# Mutating a nanobody against a cyanobacterial 2Fe-2S protein

The surface covered by the nanobody was mostly β-strand, bordered by short loops and a small part of a helix. It belonged to a 2Fe-2S iron-sulfur cluster-binding protein from Cyanophyceae, possibly one domain of a longer chain. All structures and binding outcomes here were computed, with no affinity measurements behind them.

Target: MAHAIVDVPPELEESTEPSTAKASQPAIVTFAKSGKTISCDDSAPILEIAEREGIELDSSCRGGTCGTCKQKLLSGEVRYENEPQALSNGDRQQGYILACSAHPIGPVEIDA

Starting nanobody: QVQLQESGGGLVQAGGSLRLSCAASGRTSDIIATGWFRQAPGKEREFVAAIFWIGDYTKYVDSVKGRFTISRDNSKNTVYLEMNSLKPEDTAVYYCGANTDETFYYNRPEEYNYWGQGTQVTVSS

Numbering runs sequentially along each chain and follows no antibody scheme. Every mutation was made in the binder, starting from the baseline, meaning the best design so far.

## 1. I32N and G55S

I32 in CDR1 rested against target S39, and G55 in CDR2 grazed target P107. Together, the mutations decreased predicted affinity. The mutant could not be placed reliably on the target, so neither could be blamed individually.

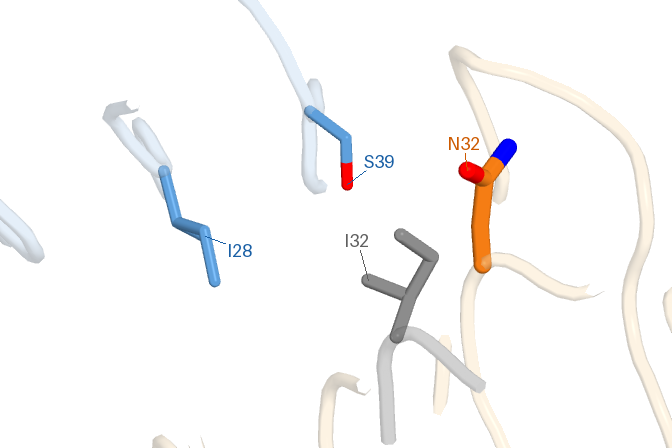
I32N near target I28 and S39, with the old side chain gray, the new one orange and target residues blue. Here and below, any dashes link polar atoms that lie close in one sampled model; only those that persist from model to model count as bonds in the text.

## 2. K59F

K59 in CDR2 formed a salt bridge with target E109. Phenylalanine weakened predicted affinity, and no dependable binding pose emerged. An uncharged ring cannot pair with a carboxylate, so losing the salt bridge was the likely cost.

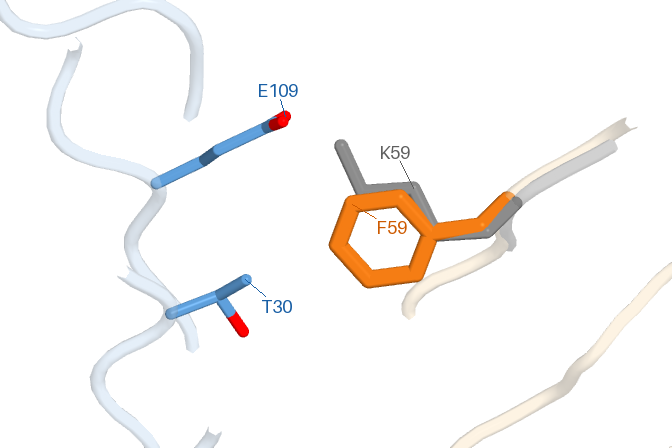
K59F with target T30 and E109.

## 3. T103V

T103 in CDR3 lay against target K36, I38 and E53, and hydrogen-bonded to E53. The computed result was a gain in affinity, and this mutant became the baseline. Valine kept all three neighbors without the hydrogen bond. It has threonine's shape with a methyl replacing the hydroxyl, which probably suited I38 and the hydrocarbon portions of the two charged side chains.

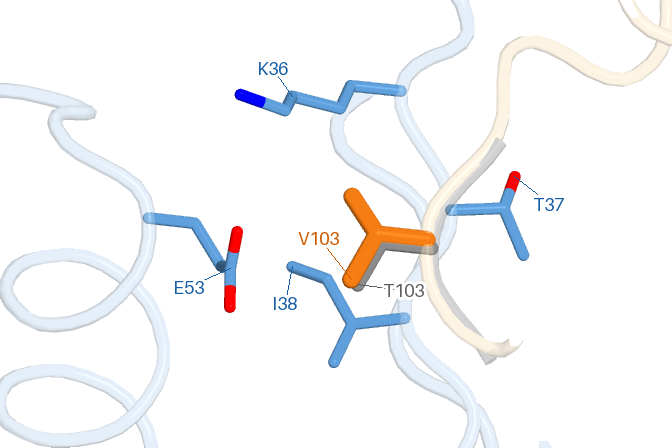
T103V among target K36, T37, I38 and E53.

## 4. D56G

D56 in CDR2 had no persistent contact with the target. Relative to the baseline, D56G was predicted to be detrimental to binding. Glycine made no lasting contact either, leaving the loss unexplained by the interface.

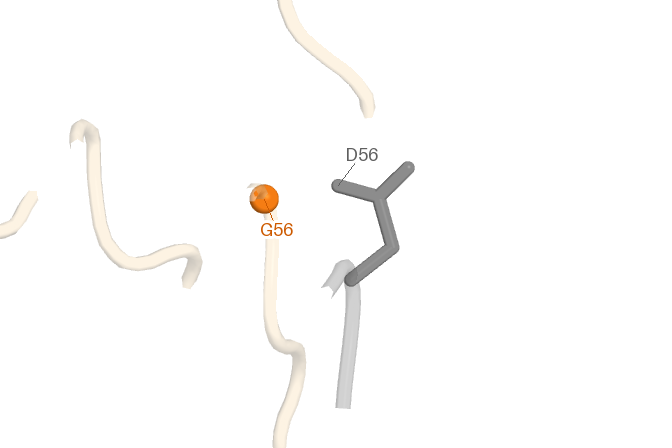
D56G, with no target residue close enough to draw.

## 5. D30S

D30 in CDR1 did not regularly touch the target. Serine left predicted affinity essentially unchanged and was not kept. It also stayed clear of the target, suggesting that this charge mattered little.

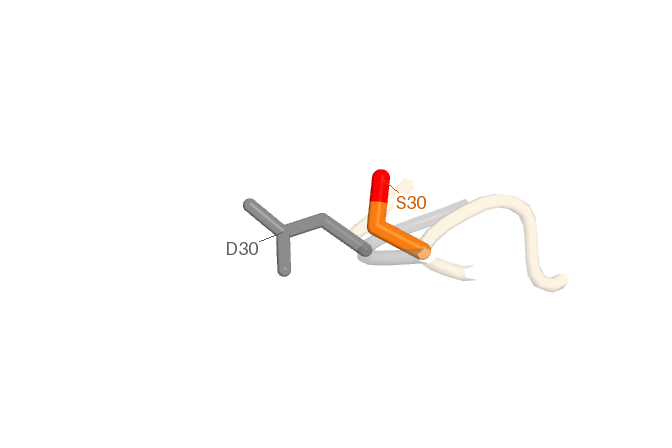
D30S, with no target residue within drawing range.

## 6. V103Y and Y105H

In CDR3, V103 touched target K36, I38 and E53, while Y105 covered target S34, G35 and K36. The pair sharply weakened predicted affinity and left the binding pose uncertain. Tyrosine may have overfilled a valine-sized space, or histidine may have covered the target's turn less well.

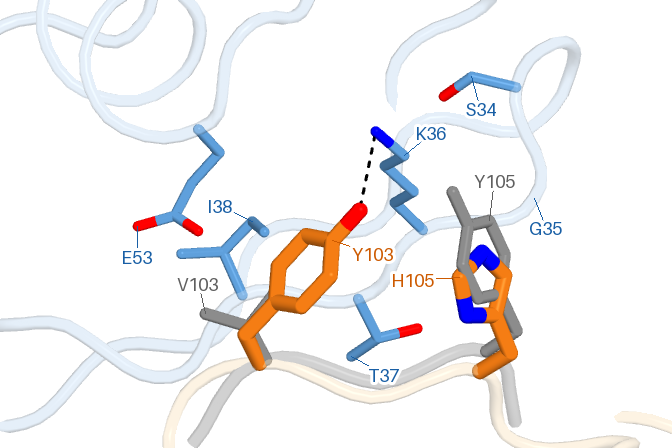
V103Y and Y105H beside target S34 through I38 and E53.

## 7. F52Y and I54V

In CDR2, F52 sat against target I28 and T37, and I54 against target I28. The modelling indicated a loss in affinity. Y52 kept its neighbors and added hydrogen bonds to target T30 and T37, but V54 only brushed I28. Binder I32 also lost its packing with target S39, as did binder Y57 with target S75. The new hydrogen bonds apparently did not offset the looser fit.

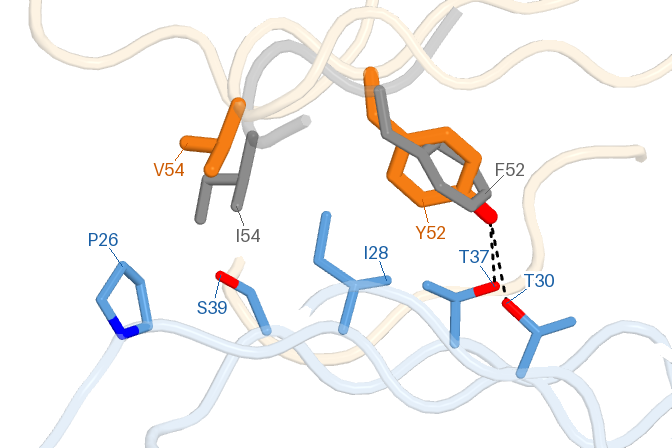
F52Y and I54V near target P26, I28, T30, T37 and S39.

## 8. K59G and N107L

K59 paired with target E109, and N107 in CDR3 lightly touched target S34 and G35. This combination was predicted to be strongly detrimental, and it yielded no trustworthy complex. Glycine removed the charge, consistent with the K59F loss, although N107L could have contributed.

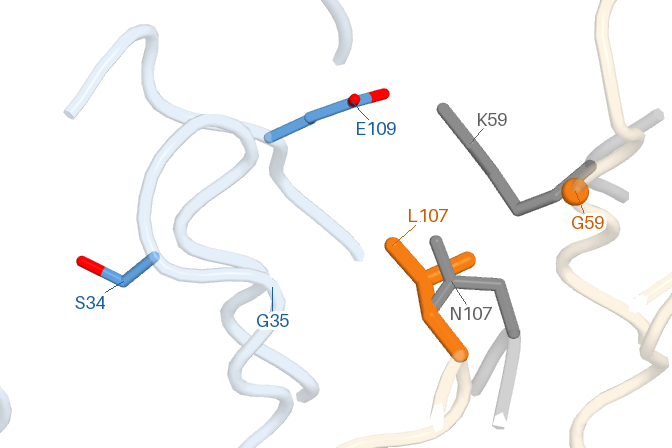
K59G and N107L with target S34, G35 and E109.

## 9. F52I and Y105L

The F52 ring met target I28 and T37, and the Y105 ring met target S34 through K36. The changes greatly decreased computed affinity, and the binder's placement became unreliable. Both replacements were still hydrophobic, hinting that at least one site needed a broad, flat ring.

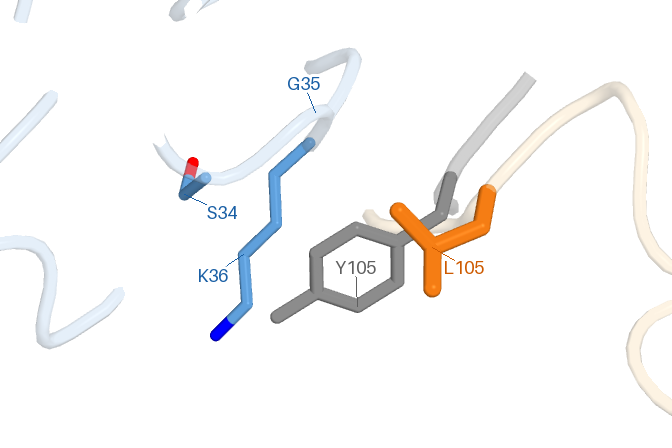
Y105L beside target S34, G35 and K36.

## 10. D56G and Y57M

D56 had no stable target contact. Its CDR2 neighbor Y57 touched target S75 and P107 and hydrogen-bonded to S75. The pair greatly improved predicted affinity, and both mutations entered the baseline.

G56 remained out of contact, while M57 lay against S75 and P107 and also reached target V108. Because D56G alone had done worse on the same baseline, methionine made the difference, at least with glycine beside it. Its flexible, nonpolar chain probably followed this surface more closely than a rigid ring.

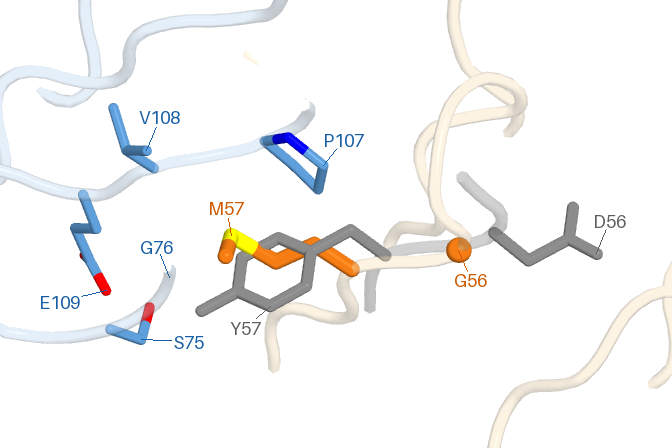
Y57M and D56G near target S75, G76, P107, V108 and E109.

## 11. F52M and Y106W

F52 contacted target I28 and T37. Y106 in CDR3 leaned on target T30 and G35, with a backbone-to-backbone hydrogen bond to G35. The model pointed to a large loss in affinity.

M52 retained only I28. W106 still touched G35 and hydrogen-bonded to its backbone, but no longer met T30. Binder M57 also lost target S75. The original rings probably bridged neighboring strands better, though their contributions were not separated.

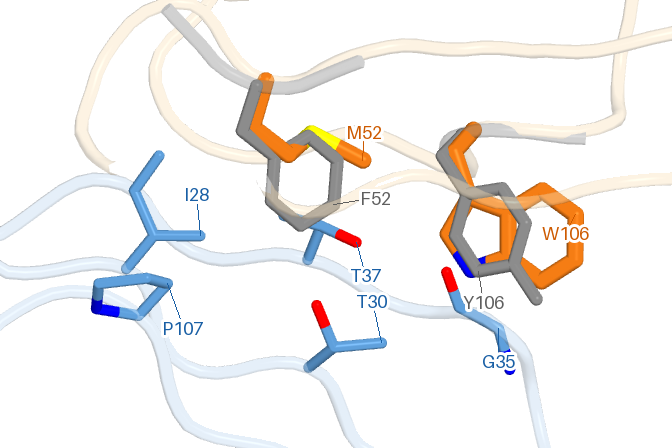
Y106W and F52M with target I28, T30, G35, T37 and P107.

## 12. I32F and V103L

I32 touched target S39, and V103 sat among target K36, I38 and E53. The double mutant was expected to bind far more weakly than the baseline. No credible pose was found. Both side chains had grown and lost their β-branching, so a poor fit at either site was plausible.

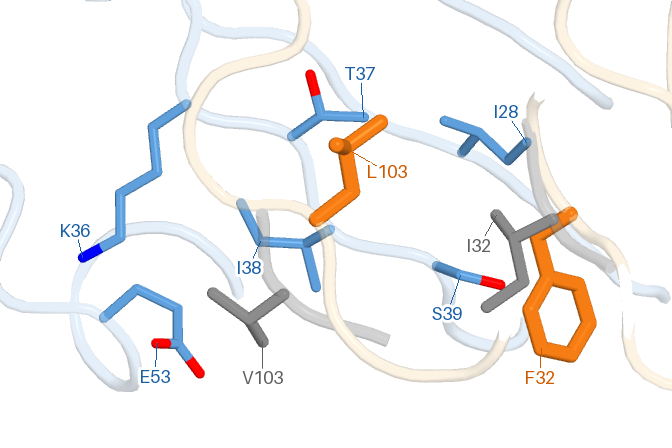
V103L and I32F, laid onto the earlier design's pose, near target I28, K36 through S39 and E53.

## 13. M57Y and D101S

M57 spanned target S75, P107 and V108, whereas D101 in CDR3 had no regular target partner. These changes decreased predicted affinity by a wide margin. The restored tyrosine touched only P107, S101 stayed out of contact, and binder I54 lost target I28. This supported a preference for methionine at 57, though an indirect effect of D101S remained possible.

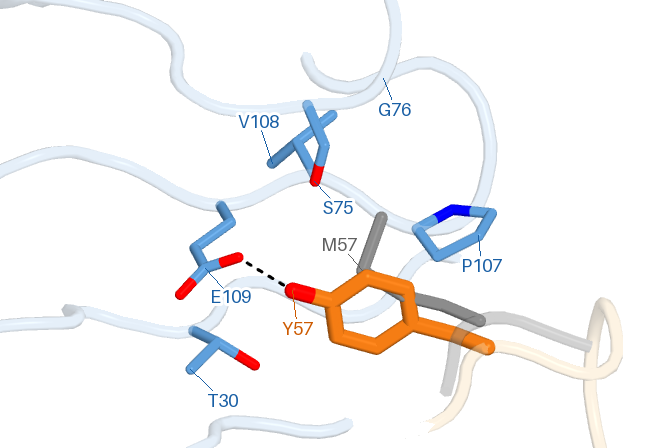
M57Y near target T30, S75, P107, V108 and E109.

## 14. W53S and N99T

Neither W53 in CDR2 nor N99 in CDR3 consistently touched the target. The pair improved predicted affinity and was carried into the baseline. The new residues made no steady contacts themselves, but binder I54 gained target A27 and G106, and binder K59 gained target T30. CDR2 may have settled closer to the sheet, through either mutation or both.

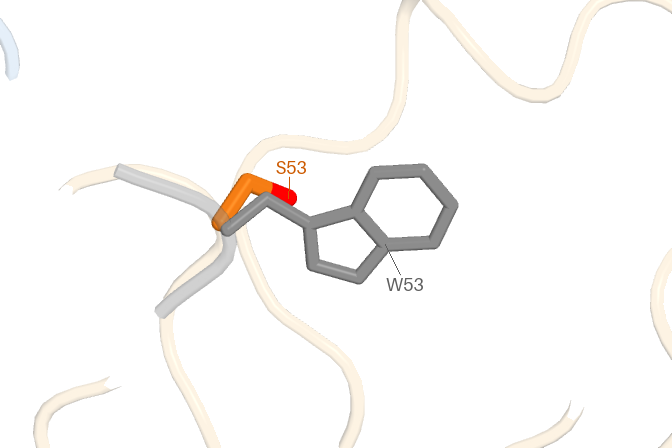
W53S, with no target residue near enough to show.

## 15. K59T and Y105W

K59 touched target T30 and formed its salt bridge with target E109, while Y105 covered target S34 through K36. The prediction was a steep loss in affinity, with no well-defined pose. Threonine lacked lysine's reach and charge, and tryptophan may have been too wide for the turn. Either could have accounted for the result.

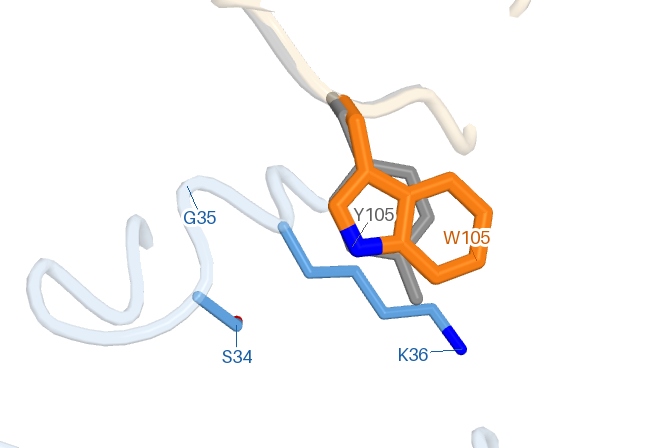
Y105W beside target S34, G35 and K36.

## 16. E102L and F104Y

In CDR3, E102 and F104 lay against target S39 and T37 respectively, each making a backbone-to-backbone hydrogen bond with its partner. The mutations were predicted to be highly detrimental to binding, and the complex could not be modelled with confidence. Side-chain changes do not directly remove such bonds, but either one might have shifted the loop out of alignment.

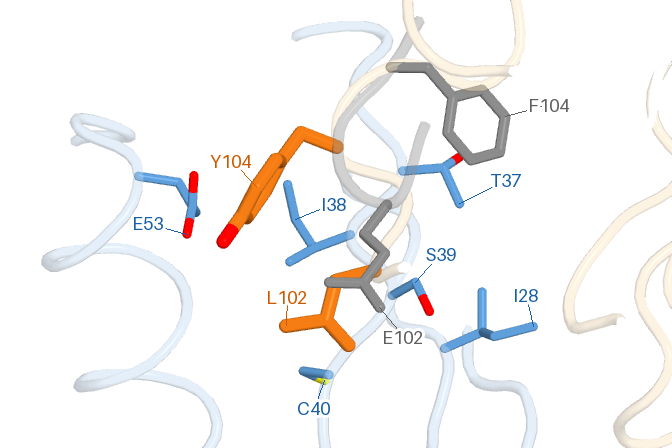
F104Y and E102L near target I28, T37, I38, S39, C40 and E53.

## The resulting design

The best design was mutant 14, carrying W53S, D56G, Y57M, N99T and T103V. It had a confidently modelled interface and was predicted to bind far better than the starting nanobody.

Final nanobody: QVQLQESGGGLVQAGGSLRLSCAASGRTSDIIATGWFRQAPGKEREFVAAIFSIGGMTKYVDSVKGRFTISRDNSKNTVYLEMNSLKPEDTAVYYCGATTDEVFYYNRPEEYNYWGQGTQVTVSS

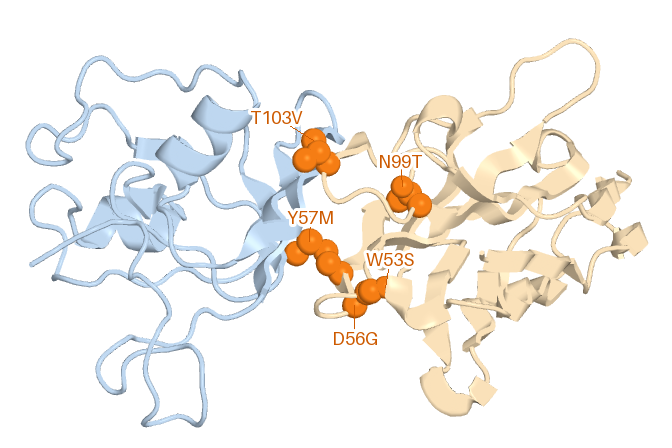
The whole final complex, with the target pale blue, the binder pale orange and side chains that differ from the start as orange spheres.

## What this target wants from a binder

The predictions favor a CDR3 that runs along the target's strand, with backbone hydrogen bonds from binder E102, F104 and Y106 to target S39, T37 and G35. Position 103 suits a compact, nonpolar side chain such as valine beside target I38 and E53. The best design kept tyrosines at 105 and 106, over the target's S34–K36 turn and T30.

In CDR2, they favor nonpolar coverage of the sheet: phenylalanine at 52 against target I28 and T37, isoleucine at 54 against P26 through I28 and G106, and flexible methionine at 57 against S75, P107 and V108. Position 59 appears to need a long, positive side chain to reach target E109.

The predictions argue against removing that charge, enlarging residue 103 or replacing the rings at 52 and 104 through 106, although most of this evidence came from paired mutations. Extra hydrogen bonds are no reason to accept looser packing: both direct-contact mutations that were kept gave up a hydrogen bond for a nonpolar side chain.